User: The target is the bacterial small ribosomal subunit protein uS8.

Target sequence: MSVVSDPVADMLTRIRNANKMRHKSLSVPASKLKLEITRILKDEGFIREYKYKEDNKQGQLTIFSSWR

Starting nanobody: EVQLLESGGGEVQPGGSLRLSCAASGFTFSRAIMSWYRQAPGKQREWVSTIAYDGISEYAESVKGRFTISRDNAKNTLYLQMSSLRAEDTAVYYCAKLVIPFDPIDGLFDPIYYWGQGTLVTVKP

A model of the two together, with the target as the first chain:
Amino acid sequence: MSVVSDPVADMLTRIRNANKMRHKSLSVPASKLKLEITRILKDEGFIREYKYKEDNKQGQLTIFSSWR
Amino acid sequence: EVQLLESGGGEVQPGGSLRLSCAASGFTFSRAIMSWYRQAPGKQREWVSTIAYDGISEYAESVKGRFTISRDNAKNTLYLQMSSLRAEDTAVYYCAKLVIPFDPIDGLFDPIYYWGQGTLVTVKP
């Protein structure tokens, strides 16, 4: 079994799926790259807000959908 | 038109180093998220590293500490410095541009990559 592992693509797909299902937010394991991409998404208006929460690991990134 | 042209591939001994380059045109490079992927014979294309427009980057675990992604926005060029090369690093290496498509009405975020033609890196056994 061989799998392409792309953390940015995975996060973006999960954002799209959360928007499609009208979820208010979603959480993913954080990373510096994910935080930077999420900041870009907020600056461009594609998400409403994001928050980082420490969880004794790499942290959790919560992304709030712009649709409501 | 998005164009990505990789160069710098070749043959190298184990433990050796190579620097790959990707010349980019047809888009605003300084605002793009850029990545390197690789594909060994008979395997699926595998993520190697991604760099955001401000230089923040991440690496696949298999290359951490050995590879460094960087960008030169003045030259519209993406780089991959590879060190401590191993036989399992043998692959065609692809430069990729990440596109975050969006619809102002629907807000969909389906990631799309534009690919270069690839440059072959061969690490001798």

All structures and effects on binding here are a model's predictions, and none has been measured.

The first variant combines L108D and F109L in CDR3, numbering each chain sequentially. Both original residues only graze the target's Arg16. What happens?

Reply: Predicted affinity is about the same. The binder's Leu109 rests against Arg16, while Asp108 hardly reaches it and forms no salt bridge despite the opposite charge. The starting design remains the current lead.

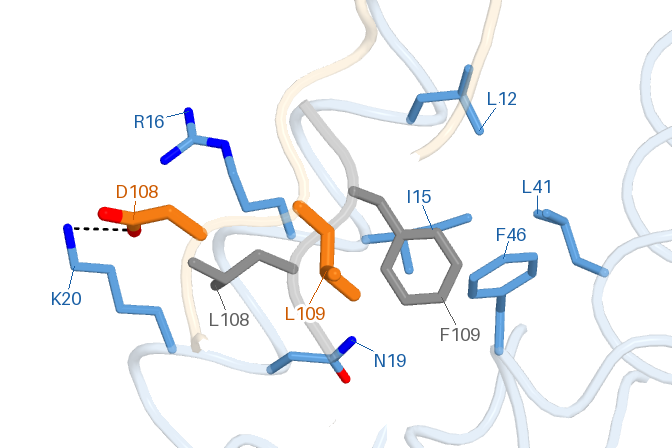
L108D and F109L near target residues including Arg16 and Asn19, with old side chains in gray, new ones in orange and the target's in blue. Each close-up shows one of several predicted models, with close polar atoms joined by dashes; only those that persist from model to model count as bonds in the text.

User: The binder's Asp110 lies against the target's Arg16 and forms a salt bridge with it. What does D110T do?

Reply: It makes little difference to predicted binding. Threonine gives up the salt bridge and only brushes Arg16. The ion pair may be worth little overall, as often happens when water competes for both charges.

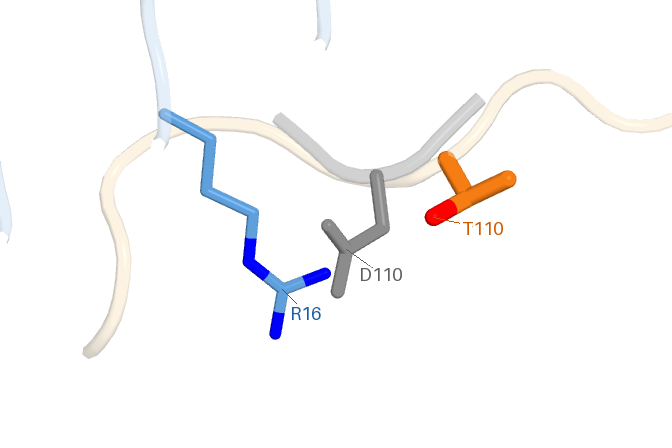
D110T beside the target's Arg16.

User: In CDR2, Glu58 hydrogen-bonds to the target's Ser31 and touches its Leu33. What about E58W together with D110Y, which replaces the partner of the target's Arg16?

Reply: This variant is predicted to bind more weakly. It has no reliable modelled pose, so its contacts cannot explain the loss. Since threonine is tolerated at 110, the bulk of either new ring or the removal of Glu58 is a likelier cause than the missing salt bridge.

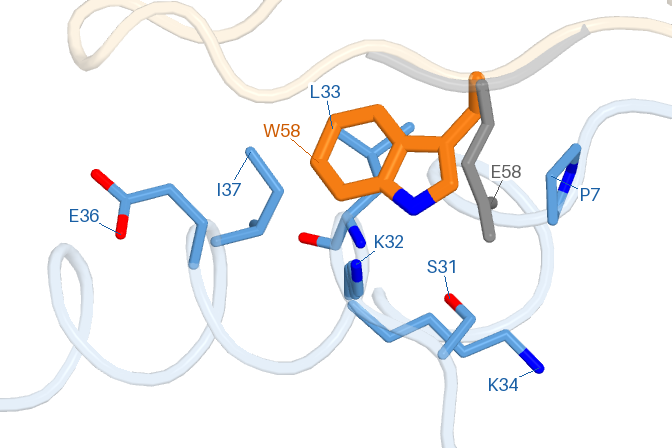
E58W, laid onto the earlier design's pose, near target residues including Ser31, Lys32 and Leu33.

User: The binder's Tyr53 hydrogen-bonds to the target's Arg39 and leans on its Ile40, while Phe102 in CDR3 meets the target's Phe46. How do Y53F and F102M fare together?

Reply: They come out level with the current lead in the prediction. Phe53 keeps Ile40 without the hydrogen bond, and Met102 touches the target's Leu41 and Phe46. The salt bridge from the binder's Arg31 to the target's Glu44 also disappears. Preserved hydrophobic contact may be enough to cover these polar losses.

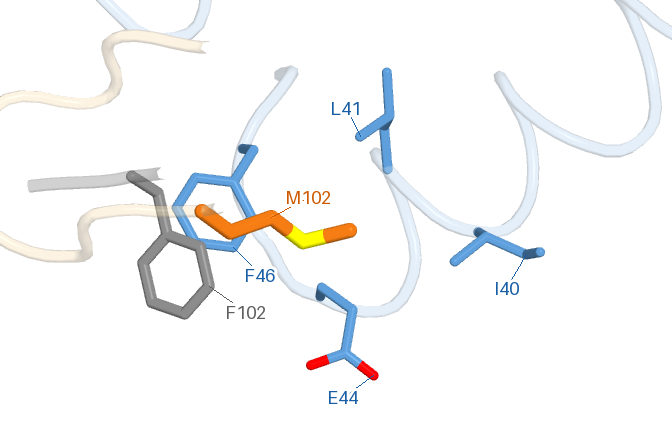
F102M with the target's Ile40, Leu41, Glu44 and Phe46.

User: Ile56 in CDR2 sits against Lys32, Leu33 and Glu36 on a target helix. What follows from I56Y?

Reply: Predicted affinity decreases. The variant cannot be placed on the target with confidence, so its new contacts are unknown. One possibility is that a long, rigid tyrosine is too big to lie against this helix.

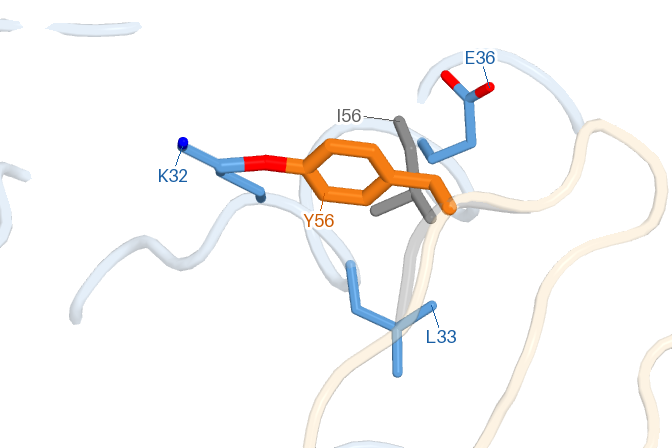
I56Y with the target's Lys32, Leu33 and Glu36.

User: Gly107 in CDR3 only just reaches the target's Asn19. And G107E?

Reply: Predicted binding holds steady. The glutamate skims the target's Arg16, Asn19 and Lys20 without pairing with either positive charge, which may be why it adds nothing. Elsewhere, the binder's Arg31 loses its salt bridge and its Ile56 loses contact with the target's Glu36.

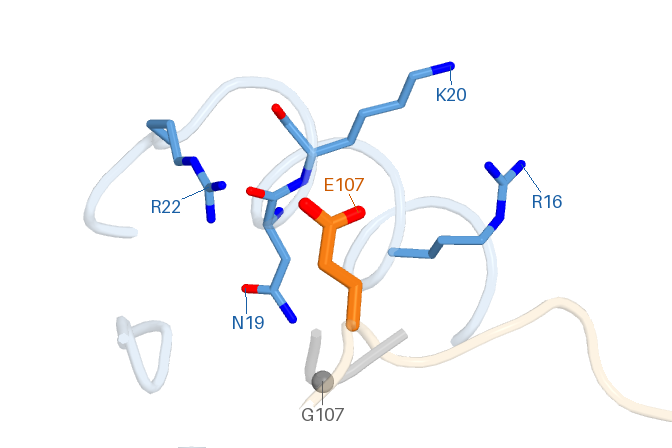
G107E near the target's Arg16, Asn19, Lys20 and Arg22.

User: Next come Y53L and P111I. The tyrosine contacts the target's Arg39 and Ile40, and the proline, in CDR3, rests on the target's Ala9 and Leu12. What is the result?

Reply: There is no clear predicted change. Leu53 makes only faint contact with the target's Glu36 and Ile40, and Ile111 keeps Leu12 but not Ala9. The binder's Asp110 also stops packing against the target's Arg16. These aliphatic replacements seem tolerated but find no new surface to hold.

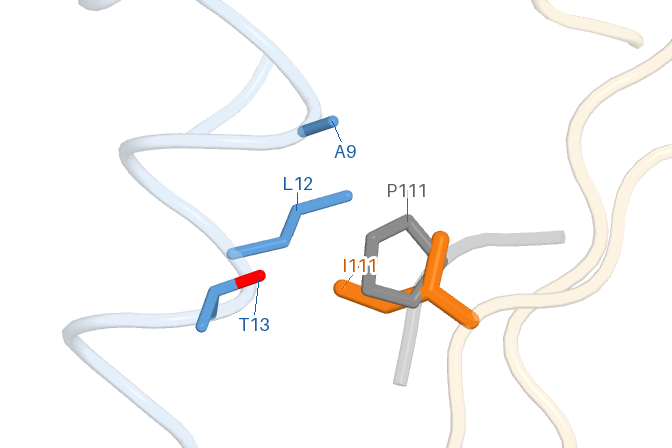
P111I with the target's Ala9, Leu12 and Thr13.

User: Thr50 in CDR2 touches the target's Leu33, and the binder's Phe109 grazes the target's Arg16. What about T50Y with F109W?

Reply: The pair comes out behind in the prediction. No dependable pose emerges, and neither mutation can be singled out. Both enlarge a side chain, so crowding is plausible.

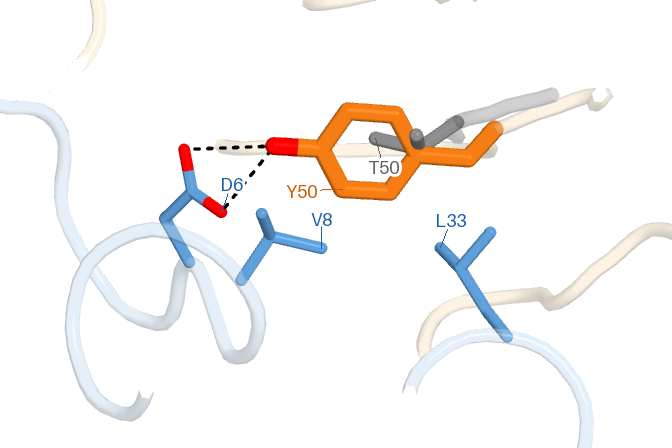
T50Y near the target's Asp6, Val8 and Leu33.

User: Back to the binder's Pro111, on the target's Ala9 and Leu12. What does P111F do?

Reply: It brings a large predicted gain and becomes the current lead. Phe111 keeps both contacts and extends along the target helix to Thr13. The binder's Phe109 now meets Leu12 as well, although its Ile100 loses the target's Leu41. The broad ring probably covers this helix face more fully than proline or isoleucine can, and may help neighboring CDR3 residues settle around Leu12.

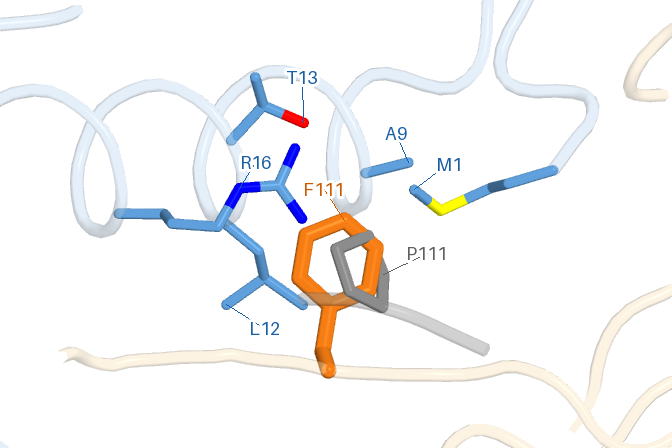
P111F with target residues including Ala9, Leu12, Thr13 and Arg16.

User: With P111F carried forward, how does F102L fare? The original ring lies against the target's Phe46.

Reply: Predicted affinity is essentially unchanged. Leucine keeps the Phe46 contact, suggesting that this spot suits a hydrophobic side chain without requiring an aromatic one. The current lead keeps Phe102.

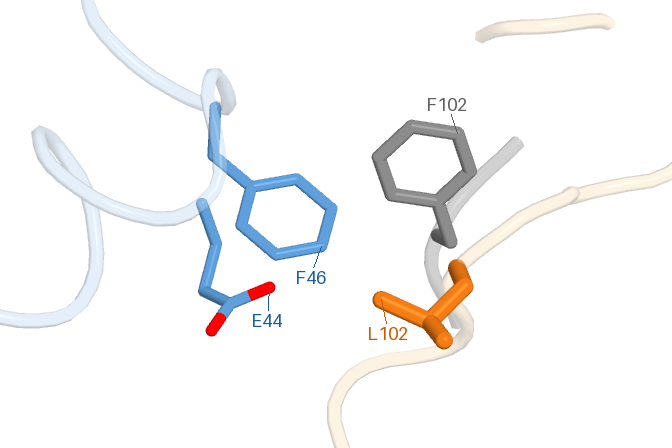
F102L beside the target's Glu44 and Phe46.

User: The binder's Leu108 now lightly touches the target's Asn19 and Lys20. What about L108D alone?

Reply: Predicted affinity decreases sharply. Asp108 finds no stable partner, and the binder's Phe109 loses contact with the target's Leu41. The same mutation is neutral alongside F109L in the starting design, so context matters. Perhaps aspartate disturbs the loop arrangement that accompanies Phe111, since leucine's own light contacts hardly explain so large a loss.

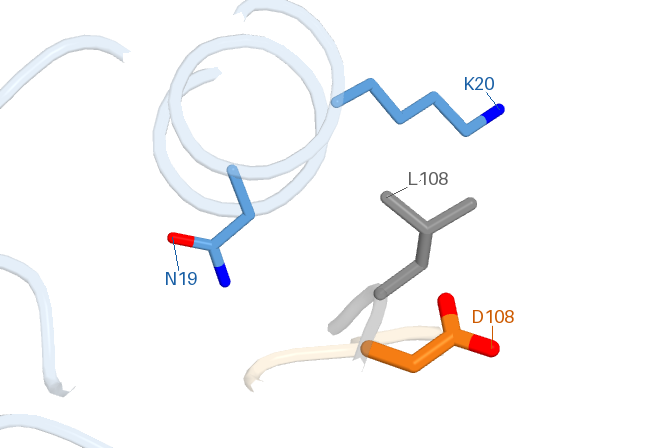
L108D near the target's Asn19 and Lys20.

User: Pro101 in CDR3 has only a glancing contact with the target's Phe46. How does P101Y compare?

Reply: It is predicted to bind more tightly, so P101Y joins P111F in the current lead. Tyr101 itself still only brushes Phe46, but the binder's Ile100 regains the target's Leu41. The benefit may be indirect, with the replacement of a constrained proline letting its neighbor sit better.

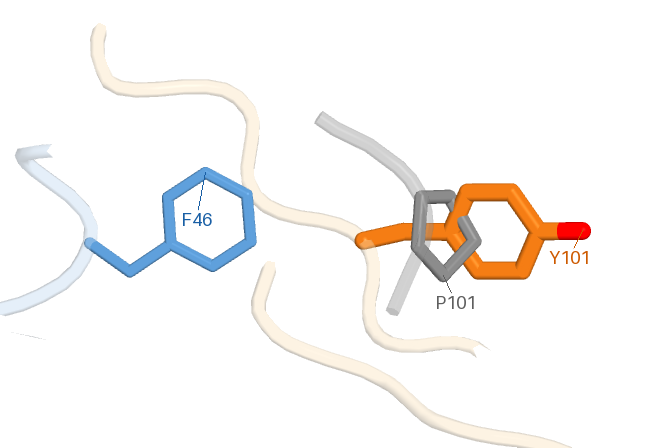
P101Y beside the target's Phe46.

User: The binder's Phe102 now rests against the target's Gly45, Phe46 and Ser66. What happens with F102R?

Reply: The mutation is predicted to diminish binding. Arginine still touches Phe46 and adds hydrogen bonds to the backbone of Gly45 and Ser66. These apparently do not repay the cost of drawing a charge out of water, at a position where nonpolar leucine and methionine are tolerated.

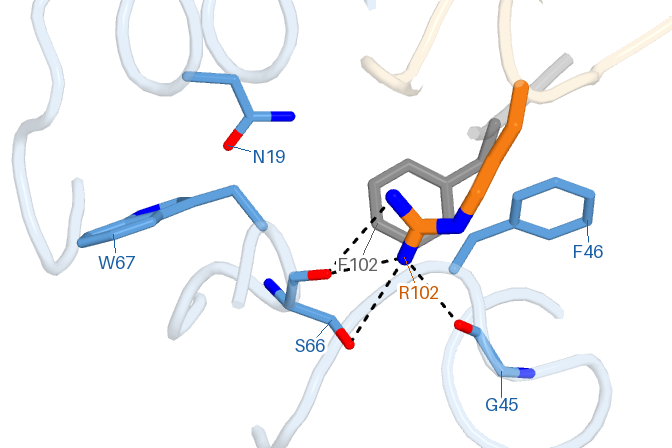
F102R with target residues including Gly45, Phe46 and Ser66.

User: What about D110N with F111E? The aspartate pairs with the target's Arg16, and the phenylalanine covers its Ala9, Leu12 and Thr13.

Reply: The result is a large predicted loss. Asn110 hydrogen-bonds to Arg16, while Glu111 forms a salt bridge with it but keeps only Leu12 of the ring's contacts. The binder's Phe109 loses the target's Leu41, and new contacts from framework Tyr37 and Gln44 to the target's N-terminus do not compensate. Putting a charge in place of the ring is the likelier cause, given the earlier tolerance of D110T, though this variant does not separate the two.

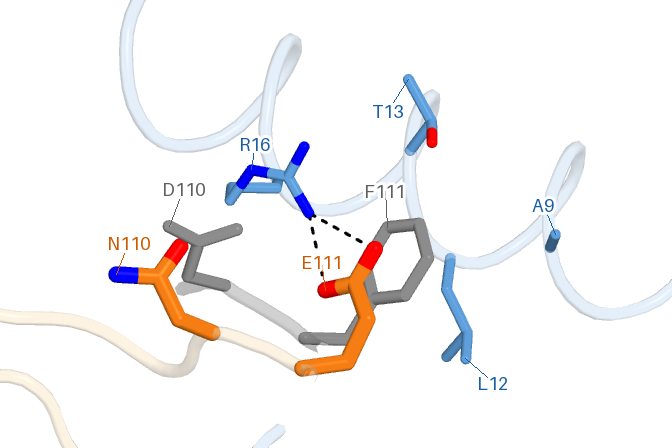
D110N and F111E with the target's Ala9, Leu12, Thr13 and Arg16.

User: The binder's Thr50 touches the target's Leu33. What does T50I do?

Reply: This variant is predicted to bind far more weakly. Ile50 contacts the target's Val8 instead of Leu33. The position may need threonine's small size or its hydroxyl, and a size limit would also fit the loss with the pair containing T50Y. Hydrophobic neighbors do not always leave room for a larger hydrophobic residue.

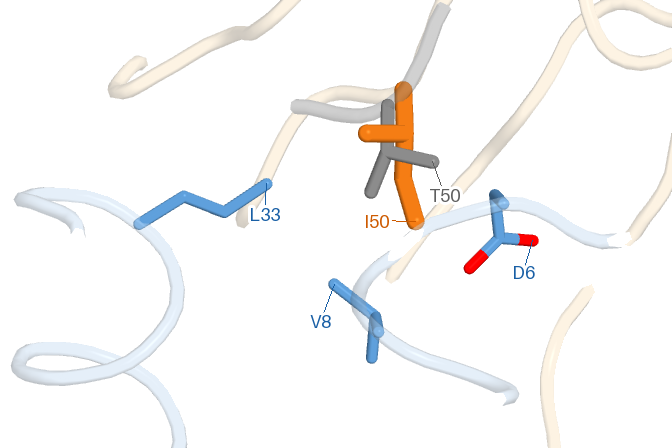
T50I among the target's Asp6, Val8 and Leu33.

User: The binder's Gly107 now makes a backbone hydrogen bond to the target's Asn19. How about G107L?

Reply: The prediction is about even, and glycine stays. Leu107 preserves the hydrogen bond and reaches the target's Trp67, while framework Trp47 loses the target's Ser5. A bond made by the backbone can survive a change of side chain, and the added contact seems to bring little net benefit.

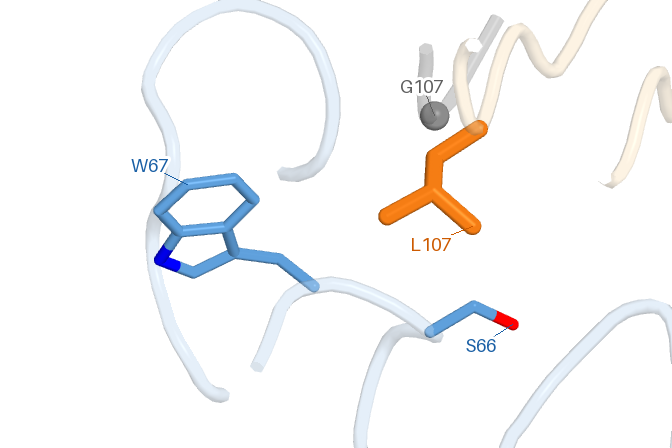
G107L near the target's Ser66 and Trp67.

User: In CDR2, Tyr53 now touches just the target's Ile40, and Ile56 meets the target's Lys32, Leu33 and Glu36. What comes of Y53P with I56T?

Reply: Predicted affinity increases, and both mutations enter the current lead. Pro53 keeps Ile40, while Thr56 keeps Lys32 and Leu33 but leaves Glu36. No added contact explains the gain. Proline may stiffen the loop in a useful shape, or threonine may better suit the charged surroundings, but neither can be credited alone.

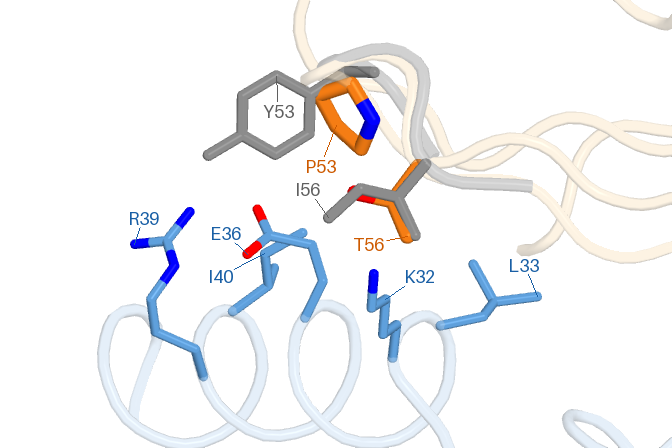
Y53P and I56T with the target's Lys32, Leu33, Glu36, Arg39 and Ile40.

User: Ala52, also in CDR2, sits against the target's Glu36. What is the effect of A52M?

Reply: It comes out far behind in the prediction. Met52 touches the target's Leu33, Glu36 and Ile37, and the binder's Ile33 shifts from Ile37 to the target's Ile40. In CDR3, Asp106 and the backbone of Phe109 gain polar links to the target's Arg16, but Phe109 and Phe111 lose packing against the target's Asn19 and Thr13, respectively. The longer side chain probably acts as a wedge, gaining local contacts while upsetting the wider fit.

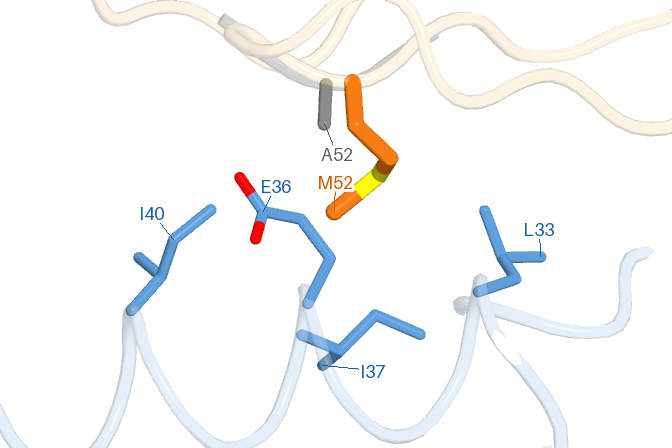
A52M with the target's Leu33, Glu36, Ile37 and Ile40.

User: In CDR3, Leu98 rests on the target's Leu12, and Gly107 now only skims the target's Asn19. What about L98F with G107W?

Reply: Predicted affinity decreases steeply, so neither is kept. Phe98 touches the target's Val8 as well as Leu12, while Trp107 makes no lasting contact. As with A52M, the binder's Phe109 gains a backbone hydrogen bond to the target's Arg16, and the same packing on the target's Asn19 and Thr13 is lost. Extra bulk at 98 may displace the loop, though the tryptophan could also contribute.

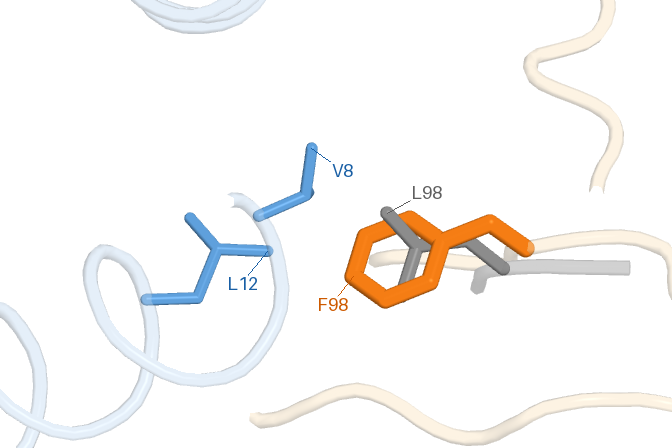
L98F beside the target's Val8 and Leu12.

User: Which design is best overall?

Reply: It is the one carrying Y53P, I56T, P101Y and P111F. It is predicted to bind far more tightly than the start, and its interface is modelled with confidence.

Final sequence: EVQLLESGGGEVQPGGSLRLSCAASGFTFSRAIMSWYRQAPGKQREWVSTIAPDGTSEYAESVKGRFTISRDNAKNTLYLQMSSLRAEDTAVYYCAKLVIYFDPIDGLFDFIYYWGQGTLVTVKP

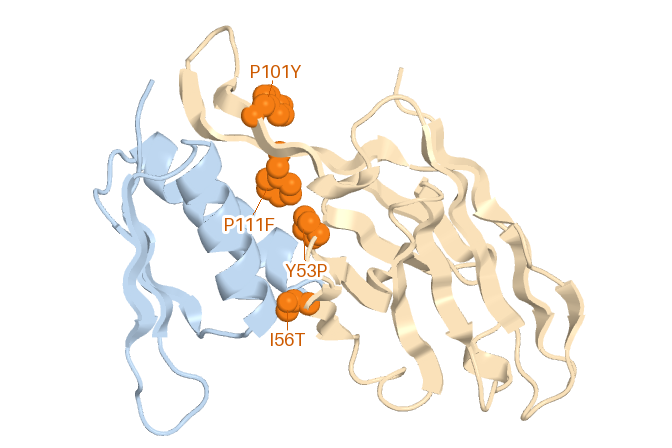
The whole final complex, with the target in pale blue, the binder in pale orange and the side chains that differ from the start as orange spheres.

User: What does this target want from a binder?

Reply: The predictions favor a hydrophobic CDR3 spread over the target's Leu12, Leu41 and Phe46. The clearest gain comes from phenylalanine at binder position 111, which covers the target's Ala9, Leu12 and Thr13. The binder's Leu98, Ile100 and Phe109 complete the cluster, along with a nonpolar residue at 102, while Tyr101 and Leu108 appear to support it indirectly.

Against the target helix running from Lys32 through Ile40, they favor compact CDR2 residues: Thr50, Ala52, and Pro53 paired with Thr56. Framework Trp47 covers the target's Ser5 to Pro7, the binder's Tyr37 and Tyr113 hydrogen-bond to the target's Asp6, and the binder's Glu58 bonds to the target's Ser31, though no variant isolates their worth. The salt bridges from the binder's Arg31 and Asp110 seem dispensable.

The predictions argue against larger side chains at binder positions 50, 52 and 56, and possibly 98. They also disfavor arginine at 102, aspartate at 108 once Phe111 is present, and probably glutamate at 111. Extra hydrogen bonds and salt bridges are not predicted to make up for a disturbed hydrophobic fit.